Design review of a minibinder against an SRPBCC domain-containing protein

This site on an SRPBCC domain-containing protein from Bacteroidota poses a mixed chemical problem. A loop and a neighboring helical stretch display phenylalanine, leucine, isoleucine and proline side chains, and a binder has to cover them while accommodating the charged residues and polar backbone nearby.

Target sequence: MHYDNKQFSHIFSFIEKLQTLMYQLREEVLIQDTMESVWKFFATPFNLQRITPPDMGFVIKTPVPDEMYEGLIIAYTVRPLFGIPTEWVTEITHIRKYEFFVDEQRIGPYAMWHHEHHFRQTDQGILVTDIVSYQLPLAPFGNFLHPILIKPRLQKIFSYRTRVISEIFKTQ

Starting minibinder, 75 residues: EIDEDLIEELTKKYGPPALEFVKEIIKMLENSDYESFADDIRVAYLIASYLLKTVKDPEDRKELIYALKVLEKRM

This is the structural model for those sequences.
């Protein structure tokens, strides 16, 4: 298909306008261990608690299996802002062993929360990539809070997650 | 850490939504005994302080003064 630069510019401008209502966070950590070991860690729902900051008050409320499966529902309490306990219900929607899995908020504080976990073998180890696509409720209200409370909090959560993962796997 | 200039800028830009945020967070804090995150309380305090400089409606001003008292107790 042949597009000139004007057509691509209009399409990308429209996409950018839609994405000003949706935010995305991307974080990577390189883990020097086997794919089997790394996958097992992330595929074990209890390990989510180990990599979540303690002040988040993360408490799993439902029985969880040793290994996740497609359709698994995990309910927990978490304190995302102001220390206020909030119910969060996650579904594991897609699993392709050793490649990726997806969790999706079904009940929680976001209008949308879609979290992809990608695993890629490299010469240096397993590259784990977190891609979170999220939308805040009540756009003017959410857009006001995003840069001053929400984005900084998410950055701290994922920074903690990366540090703890590195400590658990002794990653350089 | 807390970017006070950005908070002031966004509070001015978002006026009514910022006021609604203060009202809603005070309702949540009054109905809880949770230990609050200090940075979040500080941000809400700055927002309420900036709003009090510009909001004219007497009932809104009364609510902002009350909000500052609630937030000070949790700082």

All structures and binding effects described here were predicted by computation, and none was measured. In the starting model, the binder's first helix lay along the target from Pro140 to Ile148, while the following loop and second helix met the target loop around Phe82 and reached Arg153 and Lys156. Each trial was made on the working design, the best so far, and compared with it.

Trial 1 was L6F/A44S. In the binder's first helix Leu6 had touched target Pro147 and Ile148, and in its second Ala44 had rested on Phe82. The pair was expected to lower affinity and was not kept. Phe6 ceded its Ile148 contact to binder Leu10, and Ser44 only grazed Phe82. Poorer nonpolar packing at either position could have been responsible.

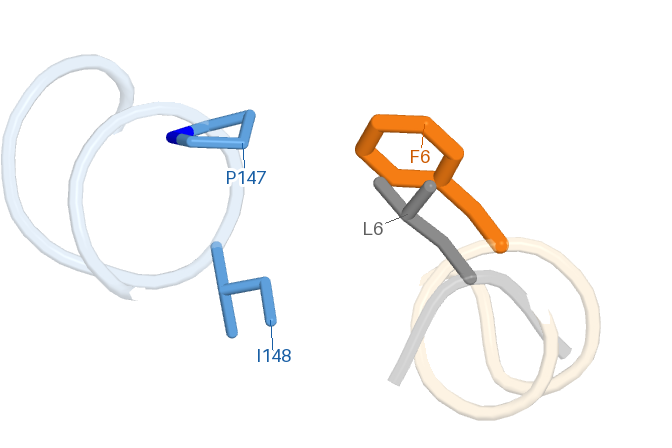
L6F is shown with the old side chain in gray, the new one in orange, and target Pro147 and Ile148 in blue. In every panel, a dashed line is a polar contact in that particular model; the text follows the consensus of the predictions, so the two can differ.

Trial 2, L6F/Y34W, again replaced Leu6, along with the binder's loop residue Tyr34, which had lain against target Ile84 and Pro85. Carrying both, the binder was predicted to be severely impaired in binding. It could not be placed reliably on the target, so no contacts were available to explain the loss.

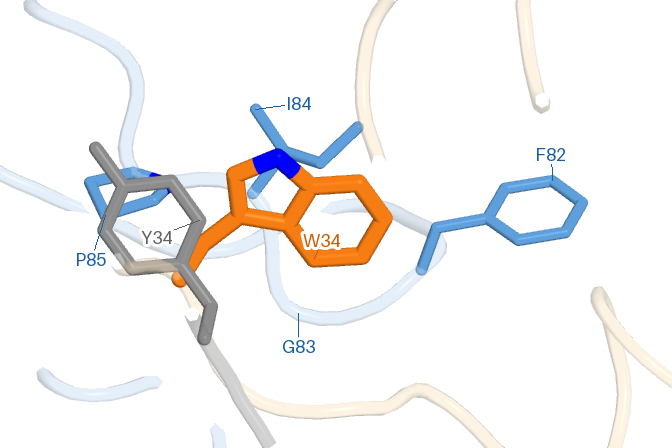
Y34W is overlaid on the earlier pose beside target Phe82, Gly83, Ile84 and Pro85.

Trial 3, L6N/A18L, made binder position 6 polar and enlarged Ala18, a first-helix residue touching target Phe144. For predicted binding, this was strongly detrimental. The binder shifted, Asn6 kept only Ile148, and Leu18 met target Leu145 instead of Phe144. Binder Leu10 also left Phe144 and Pro147, suggesting that one or both substitutions had unseated the helix.

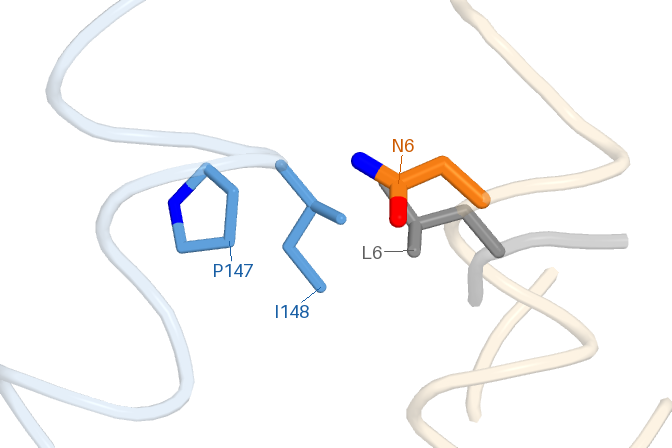
L6N is shown with target Pro147 and Ile148.

Trial 4 was Y14M/F21M/Y34Q/D40L. Binder Tyr14 had touched target Asn143 and Phe144, Phe21 had sat among Phe82, Phe141, Phe144 and Leu145, and Tyr34 had covered Ile84 and Pro85. From the binder's second helix, Asp40 had hydrogen-bonded to the Phe82 backbone and formed a salt bridge with Arg153. The variant was expected to bind less avidly than the working design. In a shifted pose, Met14 traded Asn143 for Pro140, Met21 lost Phe82 and Leu145, Gln34 found no lasting partner, and Leu40 lacked both polar interactions. Any of these changes might have contributed.

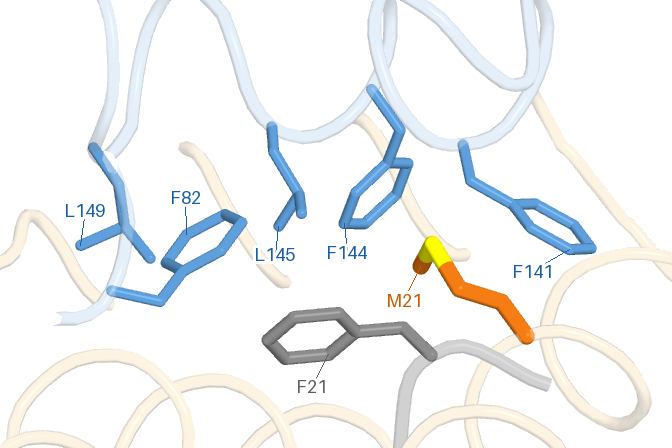
F21M is shown among target Phe82, Phe141, Phe144, Leu145 and Leu149.

Trial 5, L10Q/Y34F, replaced binder Leu10, which had leaned on target Phe144 and Pro147, and removed the hydroxyl of Tyr34 beside Ile84 and Pro85. The modelled complex was tighter, and this variant became the working design. Gln10 kept the leucine's contacts, added Ile148 and hydrogen-bonded to the backbone of Asn143 and Phe144, while Phe34 added Gly83. An amide that satisfied backbone groups without giving up packing was a plausible cause, though neither substitution was tested alone.

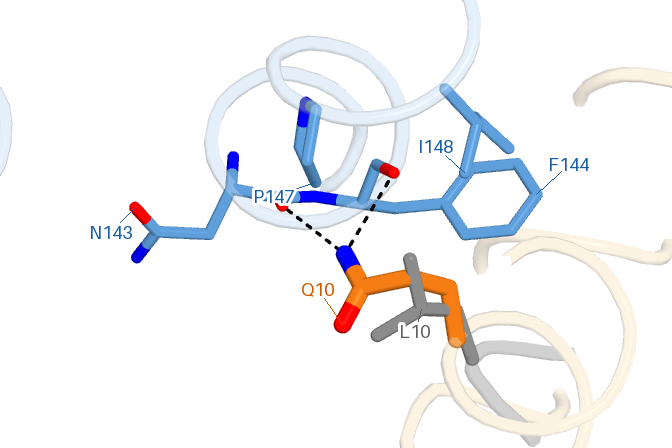
L10Q is shown with target Asn143, Phe144, Pro147 and Ile148.

Trial 6 made A18L alone, where the binder's alanine touched target Phe144. The substitution was expected to reduce affinity. Leu18 still reached Phe144, but binder Gln10 lost its hydrogen bond to Asn143, binder Pro17 left Pro140, and binder Glu35 lost a backbone hydrogen bond to Arg79. The larger side chain probably wedged the surfaces apart, which would also fit trial 3.

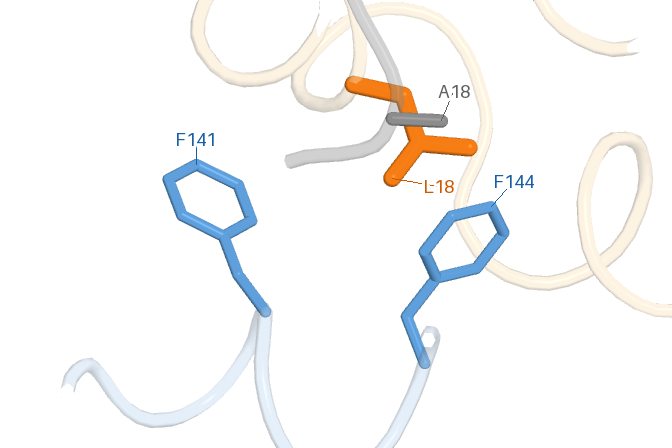
A18L is shown with target Phe141 and Phe144.

Trial 7, L6F/Q10R, changed binder Leu6, on target Pro147 and Ile148, and the backbone-bonded Gln10. With these, the binder was impaired in computed binding. Phe6 kept both partners, and Arg10 preserved the hydrogen bonds while losing Ile148. So small a change in contacts did not clearly explain the result.

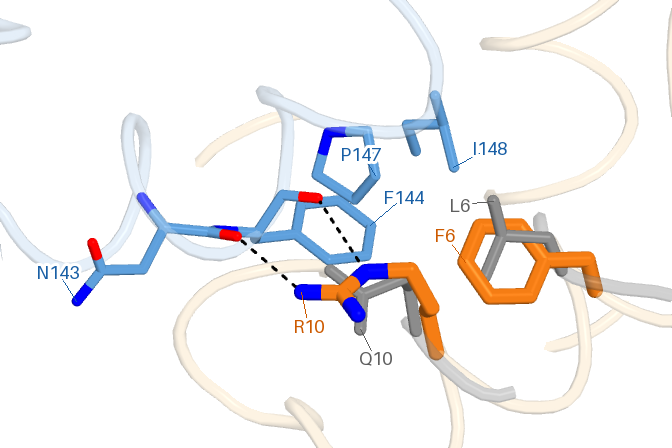
Q10R and L6F are shown with target Asn143, Phe144, Pro147 and Ile148.

Trial 8, P17V, replaced a proline in the binder's first helix that touched target Pro140. As far as predicted binding went, it was beneficial, and it was carried forward. Val17 kept Pro140 and added Phe141. The gain may have come from wider nonpolar contact, or from restoring the backbone NH that proline denies a helix.

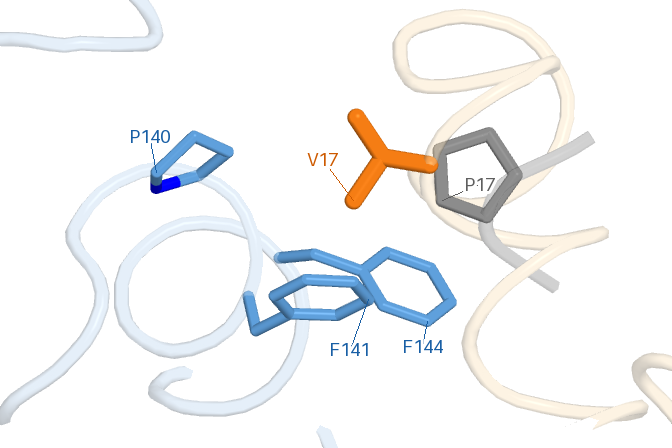
P17V is shown with target Pro140, Phe141 and Phe144.

Trial 9 was K13E/E20I/E35D/V43T. Binder Lys13 had made a backbone hydrogen bond with target Lys17, Glu20 had touched Phe141, Glu35 had brushed Phe82 and Gly83, and Val43 had rested on Leu149. The variant was expected to bind more avidly and became the working design. Glu13 formed a salt bridge with target Lys17, Ile20 and Thr43 kept their predecessors' partners, and Asp35 grazed Gly83. Elsewhere, binder Leu29 reached Phe82, and binder Phe37 gained target Met56 while leaving Arg79, Phe82 and Gly83. Complementary charge at Lys17 and a nonpolar neighbor for Phe141 were likely contributors, but their effects could not be separated.

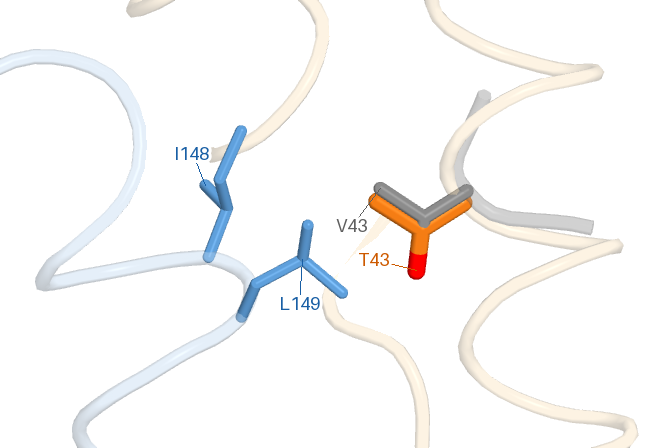
V43T is shown with target Ile148 and Leu149.

Trial 10, F34A/D40Y, removed the binder ring covering target Gly83, Ile84 and Pro85, and replaced the aspartate linking the Phe82 backbone to Arg153. The complex was predicted to be far less tight, and no trustworthy pose emerged. Loss of the loop packing, the carboxylate or both could have accounted for this.

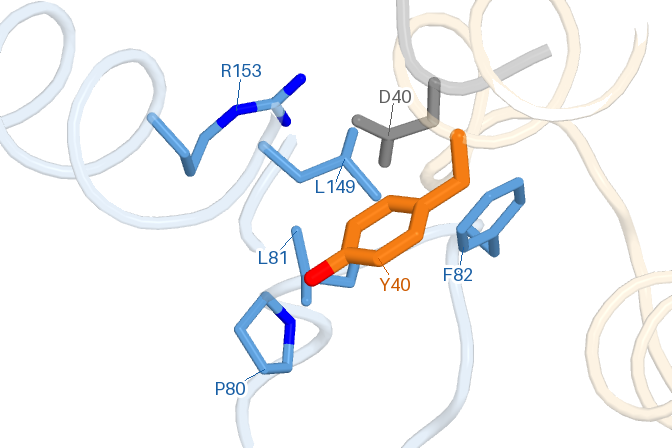
D40Y is overlaid on the earlier pose near target Leu81, Phe82, Leu149 and Arg153.

Trial 11 was I20E/M28Y/D35P/L68K. Binder Ile20 had touched target Phe141, Met28 had touched Ile84, Asp35 had skimmed Gly83, and Leu68 in the third helix had no regular target partner. The set was expected to leave affinity about intact and was not adopted. Tyr28 hydrogen-bonded to the Gly83 backbone and spread over Gly83, Ile84 and Pro85, while the other substituted positions behaved as before. However, binder Phe34 lost Ile84, Leu29 lost Phe82 and Tyr14 lost target Lys17, so gains and losses may have cancelled.

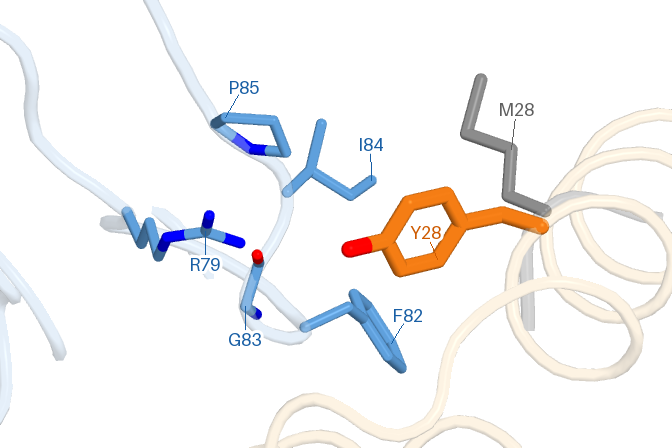
M28Y is shown with target Phe82, Gly83, Ile84 and Pro85.

Trial 12 was I7L/Q10S/F37K/D40F. Binder Ile7 had touched target Ile148, Phe37 had lain against target Asp55, Met56 and Arg153, and Gln10 and Asp40 had both bonded to the target backbone. Carrying this set, the binder was greatly impaired in modelled binding. The pose moved, and although Leu7 kept Ile148, Ser10 lost the bond to Asn143, and Lys37 and Phe40 touched only Phe82. Removing an acid and adding a base near Arg153 probably contributed.

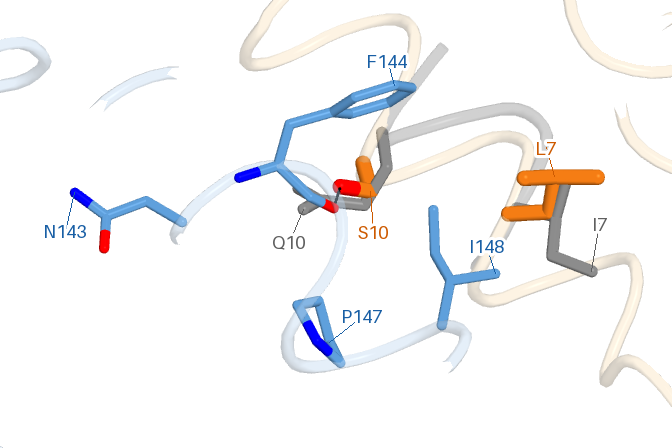
Q10S and I7L are shown with target Asn143, Phe144, Pro147 and Ile148.

Trial 13, D40K/I47Y, reversed the binder's charge opposite target Arg153 and enlarged Ile47, which had touched Phe144 from the second helix. For predicted binding, the pair was highly detrimental. The model gave no dependable placement, so repulsion from Arg153 and crowding at Phe144 remained conjectures.

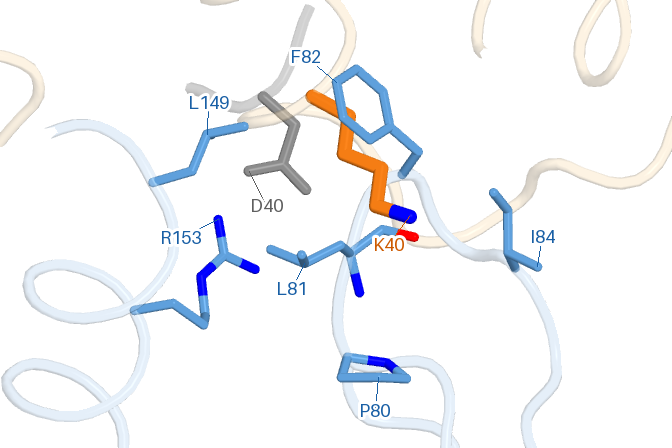
D40K is overlaid on the earlier pose near target Leu81, Phe82, Leu149 and Arg153.

Trial 14, F37L, replaced the binder's loop phenylalanine against target Asp55, Met56 and Arg153. The variant was expected to bind about as avidly as the working design, which was retained. Leu37 touched only Asp55, binder Asp40 lost Leu149, and binder Glu13 gained a hydrogen bond to target Ser13. An aromatic ring appeared to be dispensable here.

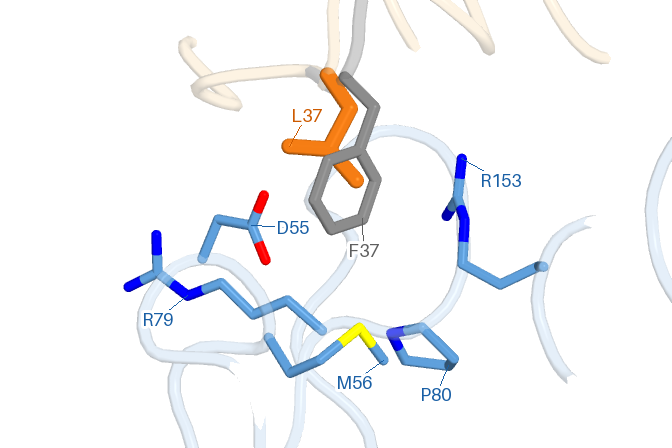
F37L is shown with target Asp55, Met56, Arg79, Pro80 and Arg153.

Trial 15 was Y14I/I25L/F34Y/F37V. Binder Tyr14 had touched target Lys17, Asn143 and Phe144, Ile25 had touched Phe82, Phe34 had covered Gly83 through Pro85, and Phe37 had met Asp55, Met56 and Arg153. The computed complex was much less tight. Leu25 and Tyr34 kept the same partners, but Ile14 retained only Phe144, Val37 lost Met56, and binder Gln10 lost its bond to Phe144. Removing the broad ring at position 14 may have loosened the first helix, although that substitution was never isolated.

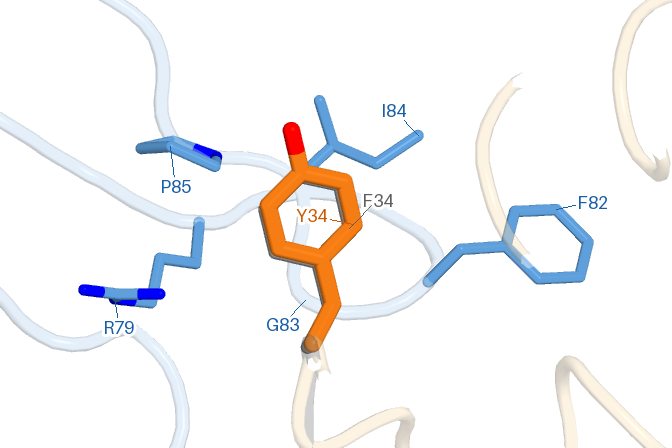
F34Y is shown with target Phe82, Gly83, Ile84 and Pro85.

Trial 16, E1S, changed the binder's first residue, which had made glancing contact with target Lys156. It was expected to leave affinity essentially intact and was not carried forward. Ser1 had no persistent target contact, suggesting that this terminus contributed little.

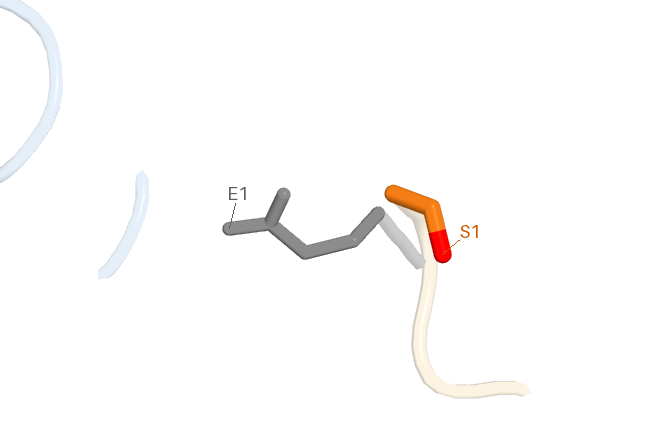
E1S is shown with no target residue near enough to draw.

Trial 17, I25V/D40Y, altered two binder residues that touched target Phe82, with Asp40 also paired to Arg153. With both substitutions, the binder was predicted to be badly impaired in binding, and its position on the target was uncertain. The shorter valine could have mattered, but the lost aspartate was the feature shared with trials 4, 10, 12 and 13.

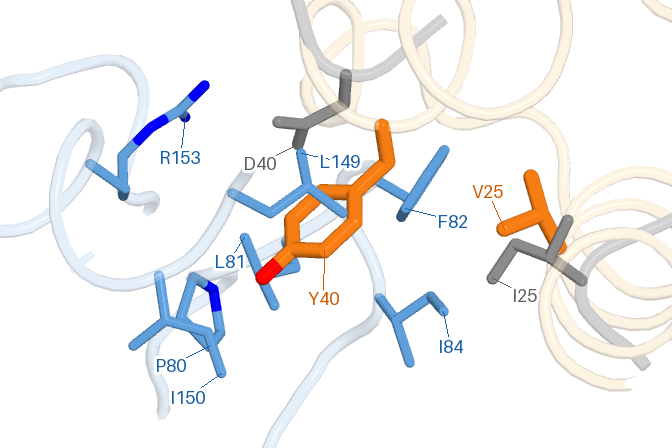
D40Y and I25V are overlaid on the earlier pose near target Leu81, Phe82, Leu149 and Arg153.

Trial 18 was E1M/V17P/M28Y/F34Y. Binder Glu1 had brushed target Lys156, Val17 had touched Pro140, Phe141 and Phe144, Met28 had touched Ile84, and Phe34 had covered Gly83 through Pro85. As far as predicted binding went, the set was roughly neutral, and the working design stood. Met1 and Tyr28 kept the old contacts, Pro17 lost Phe144, and Tyr34 retained only Pro85. The contacts did not explain why restoring proline carried no evident cost in this combination.

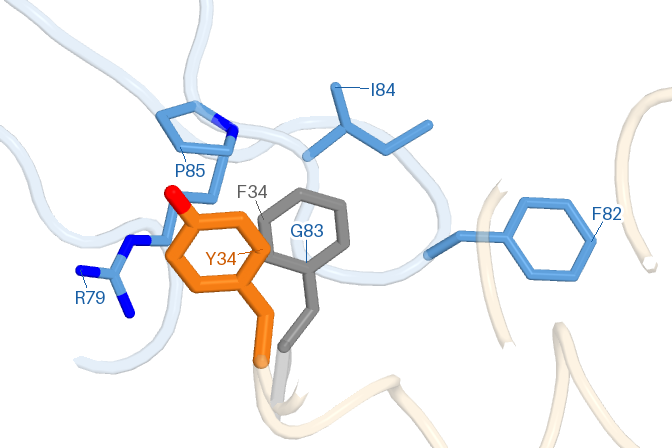
F34Y is shown beside target Arg79, Phe82, Gly83, Ile84 and Pro85.

The best design overall came from trial 9. It carried L10Q/K13E/P17V/E20I/Y34F/E35D/V43T, had a confidently modelled interface, and was predicted to bind far better than the starting design.

Final sequence: EIDEDLIEEQTKEYGPVALIFVKEIIKMLENSDFDSFADDIRTAYLIASYLLKTVKDPEDRKELIYALKVLEKRM

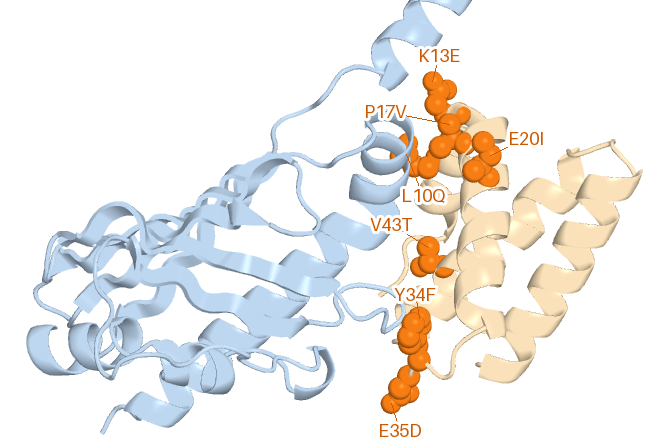
The whole final complex is shown with the target in pale blue, the binder in pale orange, and side chains that differ from the start as orange spheres.

The predictions favored a nonpolar binder face over target Phe82 and Phe144, with binder Phe21 spanning both. Ile25, Leu29, Ile41 and Ala44 surrounded the former, and Tyr14, Val17, a small Ala18 and Ile47 surrounded the latter. Valine was preferred to proline at binder position 17 when tested alone. On the flanks, the favored designs kept Leu6 on target Pro147 and Ile148, and phenylalanine or tyrosine at position 34 over the target loop. They also placed polar groups opposite specific partners: binder Asp40 at Arg153 and the Phe82 backbone, Gln10 at the Asn143 and Phe144 backbone, and Glu13 at target Lys17. Binder positions 1, 20, 28 and 35 appeared more permissive, and leucine could stand in for Phe37.

The predictions disfavored leucine at binder position 18 and every combination that replaced Asp40, Leu6 or Tyr14, or put tryptophan, glutamine or alanine at position 34. Of these warnings, only A18L rested on a single substitution, while the case for keeping Asp40 recurred across nonpolar, aromatic and basic replacements.